Target, a TPR repeat-containing protein from Methanohalophilus (possibly a single domain of it): MEGMAAEKWFQLGFHAEYPEDKIRCYSRVLEVEKDSLIWDNEAIALVWTNKGIAHSDLTEYQEAIRCFDHALELDGNNPDIWYNRGIVYS

Starting binder, a 119-residue nanobody: QVKLQESGGGLVQPGGSLRLSCASSVPLSGFRSMGWYRQAPGKQRELVAGIFRDGSTNYADSVKGRFTISRDDAKNTVFLQMNSLTTEDTAVYYCNAMLIEGEEVLFYWGQGTQVTVSS

The predicted pose of the binder on its target:
Amino acid sequence: MEGMAAEKWFQLGFHAEYPEDKIRCYSRVLEVEKDSLIWDNEAIALVWTNKGIAHSDLTEYQEAIRCFDHALELDGNNPDIWYNRGIVYS
Amino acid sequence: QVKLQESGGGLVQPGGSLRLSCASSVPLSGFRSMGWYRQAPGKQRELVAGIFRDGSTNYADSVKGRFTISRDDAKNTVFLQMNSLTTEDTAVYYCNAMLIEGEEVLFYWGQGTQVTVSS
């Protein structure tokens, strides 16, 4: 898999209409982006965050939290990630 | 509109050197990373080198020790110094930049510059 595959999967996920499709696409980004020559930790954290939001939209709250926790490991001072995680508990 | 323009490609002998430039229409500080990709005839585009906002760099195994990526923020330009070239380095080289905007990761590409390594 090339780094170009991660970019294509991200775009498919971002524009997908349904949360299930978003999750599939973002999961593919996270699988194929193994070398972050140009994908820095904040970009990868954004993928985890978007996947978590999609899980939350499906009311899959435990998985959403796992996704947000992955994002926080990469970008732990990002208030938007903490905000999204907090919404799950409300 | 972000525009990237590569230059510096050409024909070179094996063992020779080339320096590629990628000029950006906007300051480099807005990008999270920039990089060089290459595509040989009949092959998929592959990553060659990347440079992040903090100045850290990464390289594909096939070019480590031979290629150096660098940036000059004052000139809005990223460089790829290519040394000890072989025929396997023959490809079109593309500059790339990554930006985050809201919930979206955006990629910008140049048009490419041809590098040909031949006797």

The site spans the target's helices and a loop running from Ser36 to Asp40. The nanobody's CDR1, CDR2 and framework gather around that loop, while CDR3 reaches across the helices. Numbering is sequential along each chain, with no antibody scheme applied.

Every structure and outcome here is computed, with no experiment to confirm it. Each step makes one or more substitutions in the parent sequence, meaning the best design so far, and is compared with it.

Q: The binder's Glu104, in CDR3, rests against the target's Phe14. Which direction does predicted affinity move with E104N?

A: Upward, and E104N enters the parent sequence. Asn104 keeps the Phe14 contact and adds a hydrogen bond to the target's Gln11. A compact, neutral amide may suit this aromatic neighbor better than a negative charge does.

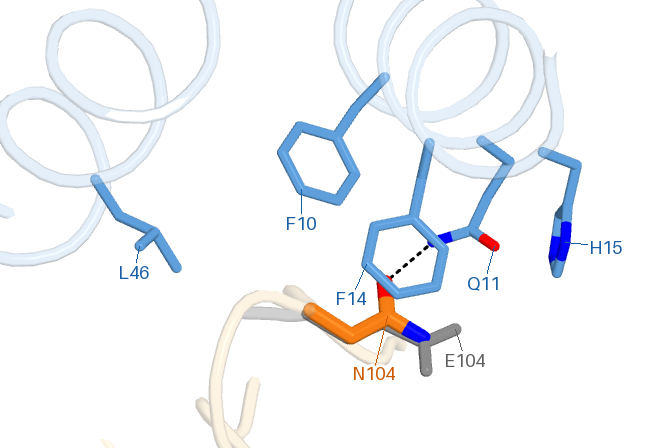
E104N beside the target's Gln11 and Phe14, with the old side chain gray, the new one orange and target residues blue. Only one of the repeated predictions is pictured each time, with dashes for its possible hydrogen bonds; the discussion ignores those that don't recur across predictions.

Q: The binder's Tyr59, in CDR2, only grazes the target's Leu37. Is Y59F likely to make the binder stickier?

A: No, likely unchanged, so the parent sequence stands. Phe59 is just as peripheral, which suggests the hydroxyl contributes little.

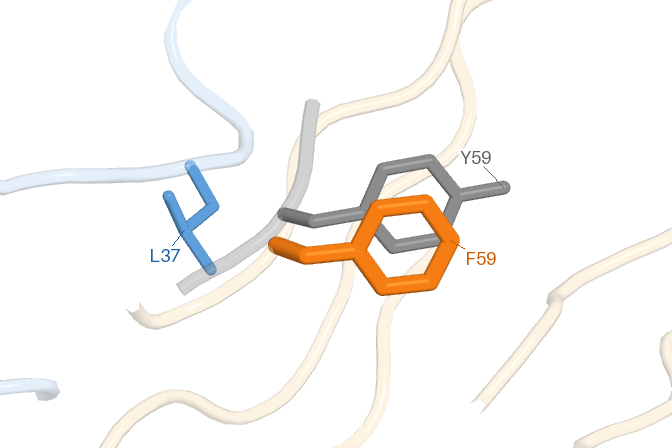
Y59F near the target's Leu37.

Q: In CDR3, Asn104 meets the target's Gln11 and Phe14, while Phe107 lies against its Glu7, Ile38 and Trp39. How does predicted binding shift, if at all, with N104D and F107L?

A: It shifts sharply downward, and the pair is dropped. The complex has no reliable modelled arrangement, so there are no contacts to read. Either the restored negative charge or the missing ring could be responsible.

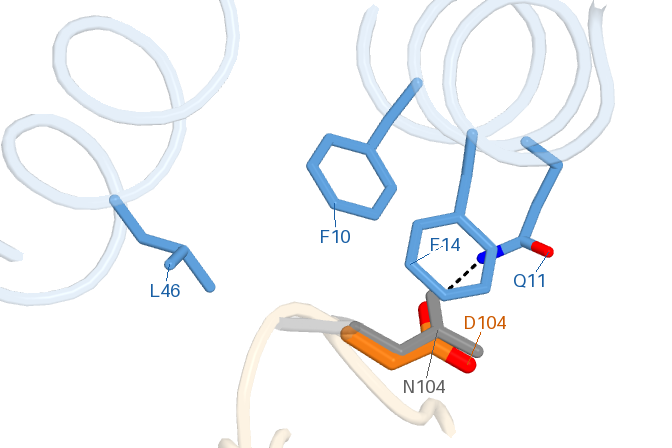
N104D with the target's Phe10, Gln11, Phe14 and Leu46.

Q: The binder's Glu103, in CDR3, hydrogen-bonds through its backbone to the target's Asn50. Does E103Y improve or worsen predicted binding?

A: Improves it, and E103Y is carried forward. Tyr103 keeps the backbone bond, settles against the target's Leu46 and Asn50, and hydrogen-bonds to its Asn84. Tyrosine seems to suit this mixed patch, with a ring to cover nonpolar surface and a hydroxyl to reach a polar partner.

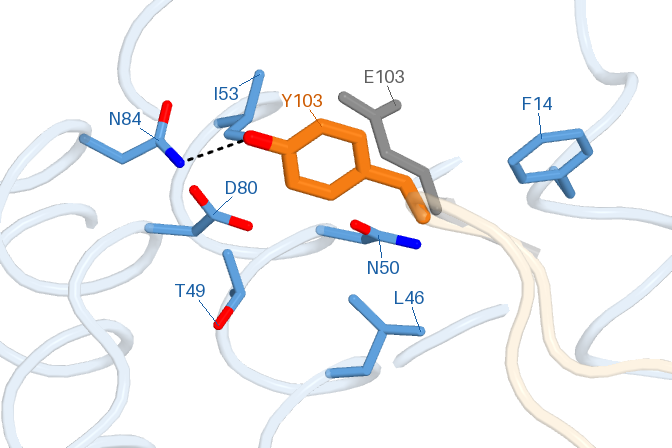
E103Y among the target's Leu46, Asn50, Ile53 and Asn84.

Q: The binder's Arg32, in CDR1, forms salt bridges with the target's Asp40 and Glu42. How would you rate R32Y for predicted binding?

A: Harmful, most likely, so it is set aside. Tyr32 leans on both acidic residues, but the salt bridges are gone. Covering carboxylates without bonding to them is probably a poor trade.

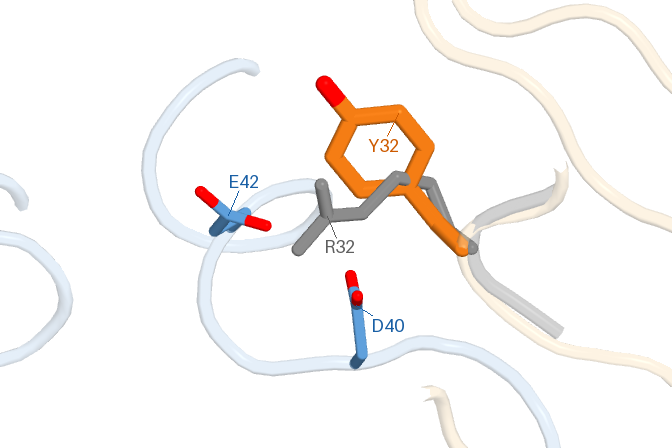
R32Y facing the target's Asp40 and Glu42.

Q: Quick one: the binder's Asn58, in CDR2, touches the target's Leu37, and Phe107 sits on the target's Glu7, Ile38 and Trp39. Do N58D and F107R raise predicted binding?

A: No, modelled binding is far worse, and neither is kept. Asp58 still touches Leu37. Arg107 gains a salt bridge to Glu7 but leaves Trp39. The lost aromatic contact may be costly, as may the new charge beside Leu37.

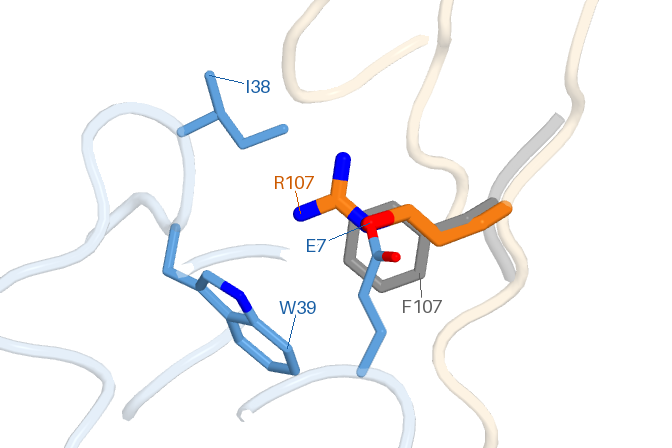
F107R with the target's Glu7, Ile38 and Trp39.

Q: The binder's Ile100, in CDR3, nestles against the target's Glu42 and Ala43. Which way does predicted affinity move with I100P?

A: Downward, so Ile100 stays. Pro100 makes no consistent contact with the target, and the binder's Met98 and Phe107 lose their contacts with the target's Ala43 and Ile38, respectively. Proline's constrained backbone may reshape the loop.

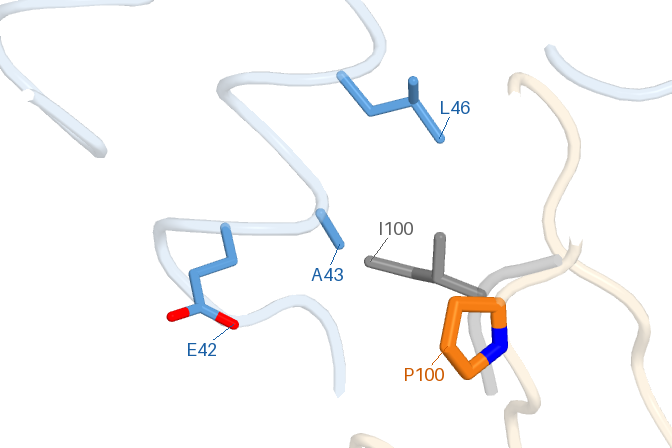
I100P near the target's Glu42, Ala43 and Leu46.

Q: The binder's Ser33, in CDR1, touches the target's Ile38 and hydrogen-bonds to its backbone. Phe107 meets the target's Glu7, Ile38 and Trp39. Are S33G and F107Y likely to make the binder stickier?

A: No, likely much less sticky, and both are discarded. Tyr107 keeps its neighbors and adds a hydrogen bond to Trp39, whereas Gly33 loses its bond and hardly reaches Ile38. That makes glycine the likelier culprit, though the pair cannot prove it.

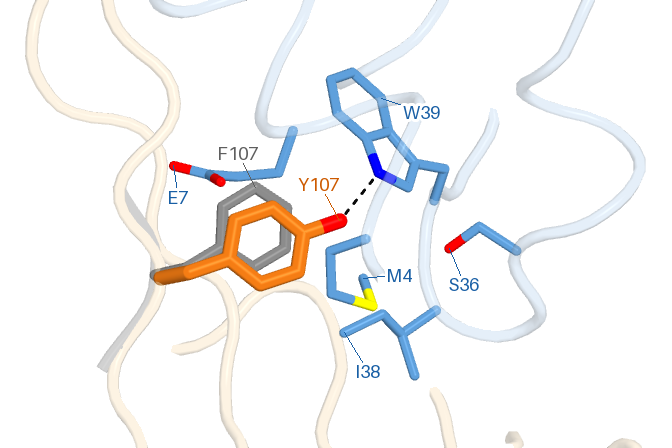
F107Y beside the target's Glu7, Ile38 and Trp39.

Q: The binder's Val105, in CDR3, contacts the target's Phe10 and Trp39, and its backbone bonds to the target's Gln11. How does predicted binding shift with V105L?

A: It doesn't shift appreciably, so the parent sequence holds. Leu105 reaches farther, adding the target's Ala43 and Leu46. However, the binder's Ile100 slips off Ala43, Asn104 loses its Gln11 bond and Phe107 leaves Ile38, perhaps cancelling the gain.

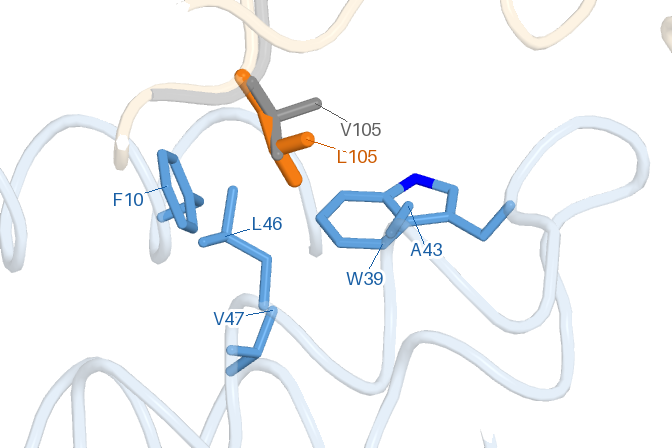
V105L among the target's Phe10, Trp39, Ala43 and Leu46.

Q: Arg32 pairs with the target's Asp40 and Glu42, and Asn104 with its Gln11 and Phe14. Do R32K and N104R improve or worsen predicted binding?

A: They worsen it greatly and are not retained. Lys32 bridges only to Glu42, while Arg104 stays on Phe14 without bonding to Gln11. Both positions lose a polar partner, so either may contribute.

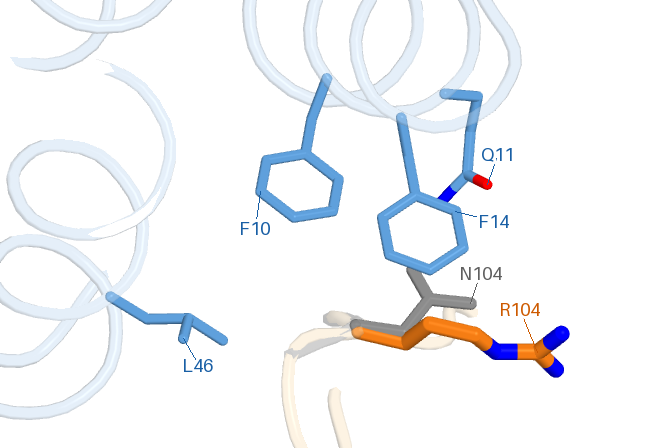
N104R beside the target's Gln11 and Phe14.

Q: Asn104 hydrogen-bonds to the target's Gln11 and rests on its Phe14. How would you rate N104W for predicted binding?

A: Harmful, most likely, and Asn104 remains. Trp104 spreads over the target's Phe14 and His15 but gives up the Gln11 bond. Extra surface does not appear to pay here, perhaps because a small polar residue fits better.

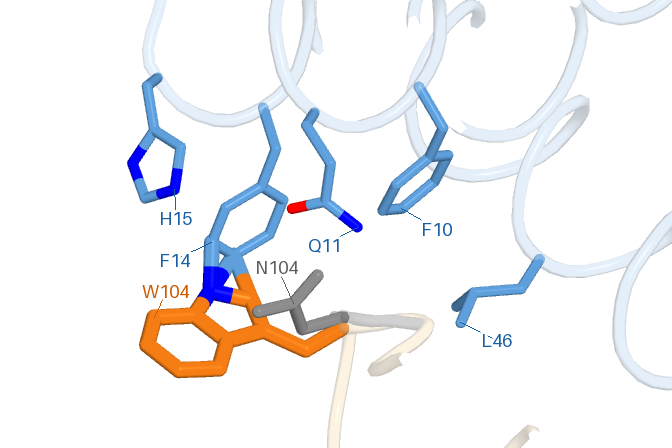
N104W with the target's Gln11, Phe14 and His15.

Q: Ile100 sits against the target's Glu42 and Ala43. Does I100H make the modelled binding any better?

A: No, it is predicted to bind worse and is dropped. His100 touches the same residues, so its contacts explain little. A flat, polar ring may fit less snugly than a branched aliphatic group, and the binder's Met98 also loses the target's Trp39.

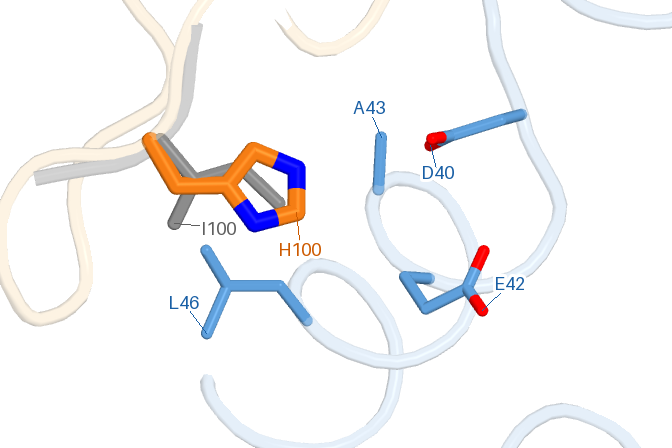
I100H against the target's Glu42 and Ala43.

Q: Arg32 salt-bridges to the target's Asp40 and Glu42, while the binder's Phe52, in CDR2, covers the target's Ile38, Trp39 and Asp40. Which direction does predicted affinity move with R32N and F52L?

A: Upward, and both join the parent sequence. Asn32 hydrogen-bonds to both acids, and Leu52 retains Ile38 and Asp40. The binder's Arg53, also in CDR2, now forms a salt bridge with Glu42. The smaller side chains may give it room while keeping the acids satisfied, but neither can claim the credit alone.

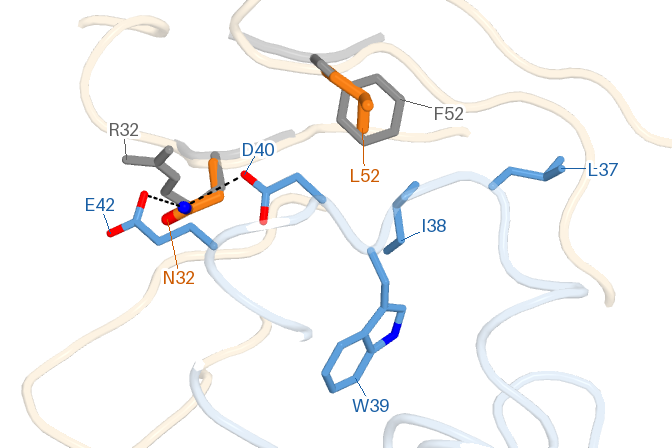
R32N and F52L beside the target's Ile38, Trp39, Asp40 and Glu42.

Q: The binder's Arg53 pairs with the target's Glu42. Tyr103 now lies on the target's Leu46 and Ile53, with bonds to its Asn50 and Asn84. Are R53T and Y103V likely to make the binder stickier?

A: No, likely far less sticky, and neither is adopted. Thr53 has no lasting hold on the target. Val103 keeps the backbone bond to Asn50 and touches the target's Phe14, but loses Leu46, Ile53 and Asn84. Both replacements look too short to reach the old partners.

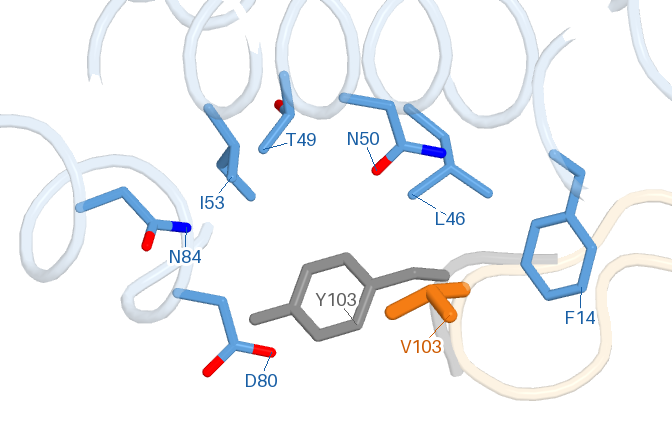
Y103V with the target's Phe14, Leu46, Asn50, Ile53 and Asn84.

Q: Tyr103 spans the target's Leu46, Asn50, Ile53 and Asn84, and Val105 meets its Phe10, Gln11 and Trp39. How does predicted binding shift with Y103W and V105F?

A: It shifts steeply downward, so the parent sequence stands. Trp103 touches the target's Leu46, Thr49 and Asp80 but lacks the Asn84 bond. Phe105 adds the target's Ala43, Leu46 and Val47 but loses the backbone bond to Gln11. Framework contacts with the target's Met4, Ser36 and Ile38 also drop away, hinting that the combined bulk displaces the nanobody.

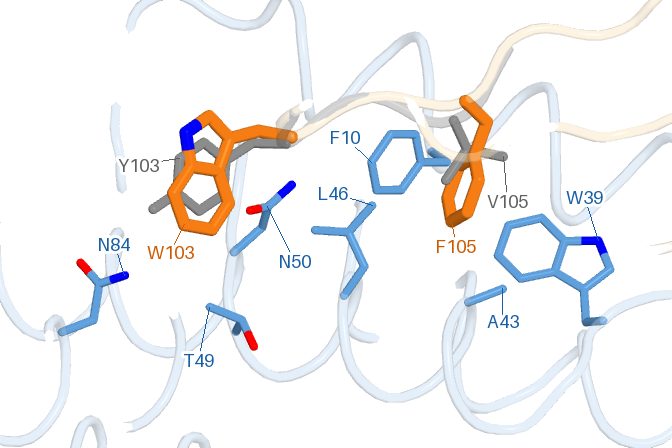
Y103W and V105F among the target's Phe10, Trp39, Leu46, Thr49 and Asn84.

Q: Ile100 now touches the target's Glu42, Ala43 and Leu46, while Val105 contacts its Phe10 and Trp39 and bonds to its Gln11. Do I100V and V105I improve or worsen predicted binding?

A: They improve it, and both are carried forward. Val100 keeps Glu42 and Ala43 but releases Leu46. Ile105 retains its predecessor's contacts and extends to Ala43 and Leu46. Moving bulk from one position to the other may give a closer fit, although the effects cannot be separated. The gain comes despite Asn104 losing its Gln11 bond.

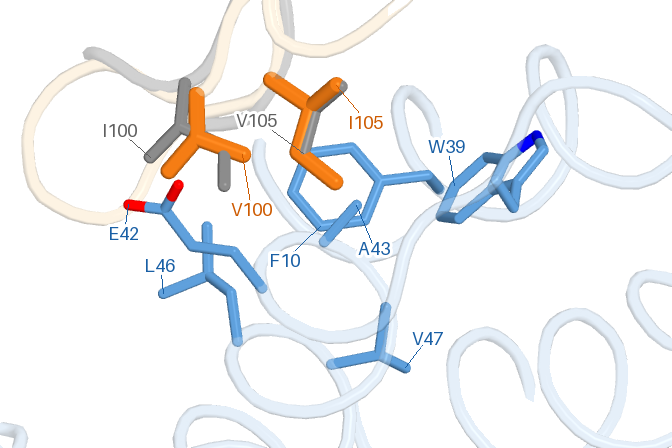
I100V and V105I with the target's Phe10, Trp39, Glu42, Ala43 and Leu46.

Q: Ser33 touches the target's Ile38 and bonds to its backbone, and Phe107 now rests on the target's Glu7 and Trp39. How would you rate S33T with F107Y for predicted binding?

A: Neutral, most likely, leaving the parent sequence as it is. Thr33 preserves the Ile38 bond and Tyr107 hydrogen-bonds to Trp39, though the binder's Arg53 loses its salt bridge. Since tyrosine is tolerated here, the earlier drop with S33G and F107Y points further toward glycine, albeit in a different background.

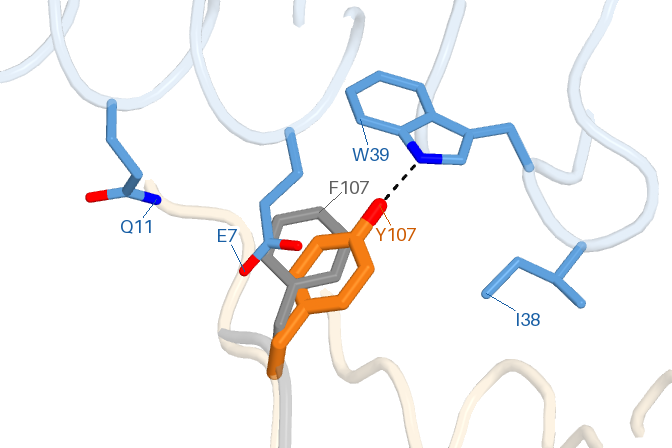
F107Y near the target's Glu7, Gln11, Ile38 and Trp39.

Q: Tyr103 engages the target's Leu46, Asn50, Ile53 and Asn84, and Asn104 touches its Phe14. Do Y103T and N104L raise predicted binding?

A: No, modelled binding falls a long way, and the pair is dropped. Leu104 still meets Phe14, but Thr103 merely brushes its surroundings and loses the bonds to Asn50 and Asn84. Removing tyrosine is a plausible cause, though leucine may share the blame.

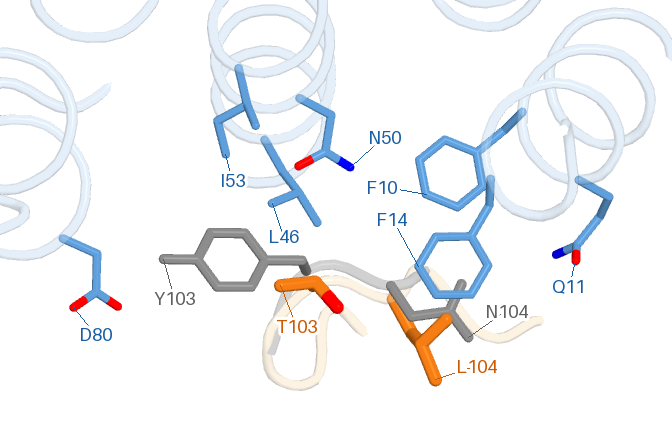
Y103T and N104L with the target's Phe10, Phe14, Leu46 and Asn50.

The best design overall carries R32N, F52L, I100V, E103Y, N104 in place of Glu104, and V105I. It is predicted to bind far better than the starting nanobody, with a confidently modelled interface.

Final sequence: QVKLQESGGGLVQPGGSLRLSCASSVPLSGFNSMGWYRQAPGKQRELVAGILRDGSTNYADSVKGRFTISRDDAKNTVFLQMNSLTTEDTAVYYCNAMLVEGYNILFYWGQGTQVTVSS

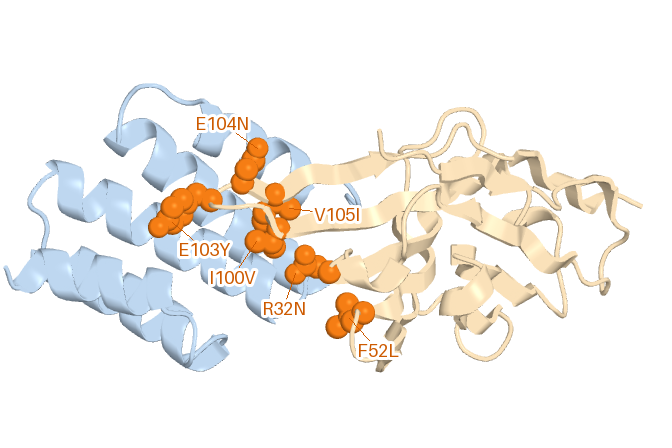
The final complex, with the target pale blue, the binder pale orange and side chains that differ from the start as orange spheres.

On the target's helices, the predictions favor a CDR3 with carefully sized side chains. Tyrosine at binder position 103 covers the target's Leu46 and Ile53 and bonds to its Asn84. Small, neutral asparagine at 104 suits the target's Phe14. Valine at 100 and isoleucine at 105 together fit the surface around the target's Phe10, Trp39, Ala43 and Leu46, and an aromatic ring at 107 sits beside its Glu7 and Trp39.

Around the target's loop, the predictions favor polar partners for Asp40 and Glu42, supplied by the binder's Asn32 and Arg53, with Leu52 alongside. A small hydroxyl-bearing residue at 33 holds the backbone of the target's Ile38, while the framework's Tyr37, Arg45, Leu47 and Trp109 cover the target's Met4 and its Ser36 to Ile38 stretch.

The predictions argue against tyrosine at 32, proline or histidine at 100, and glutamate or tryptophan at 104. Glycine at 33, leucine or arginine at 107, phenylalanine at 105, and valine, threonine or tryptophan at 103 are also suspect, although each appears only in combination. Touching more of this target is not enough: the favored designs match side-chain size to the space available and give its polar groups suitable partners.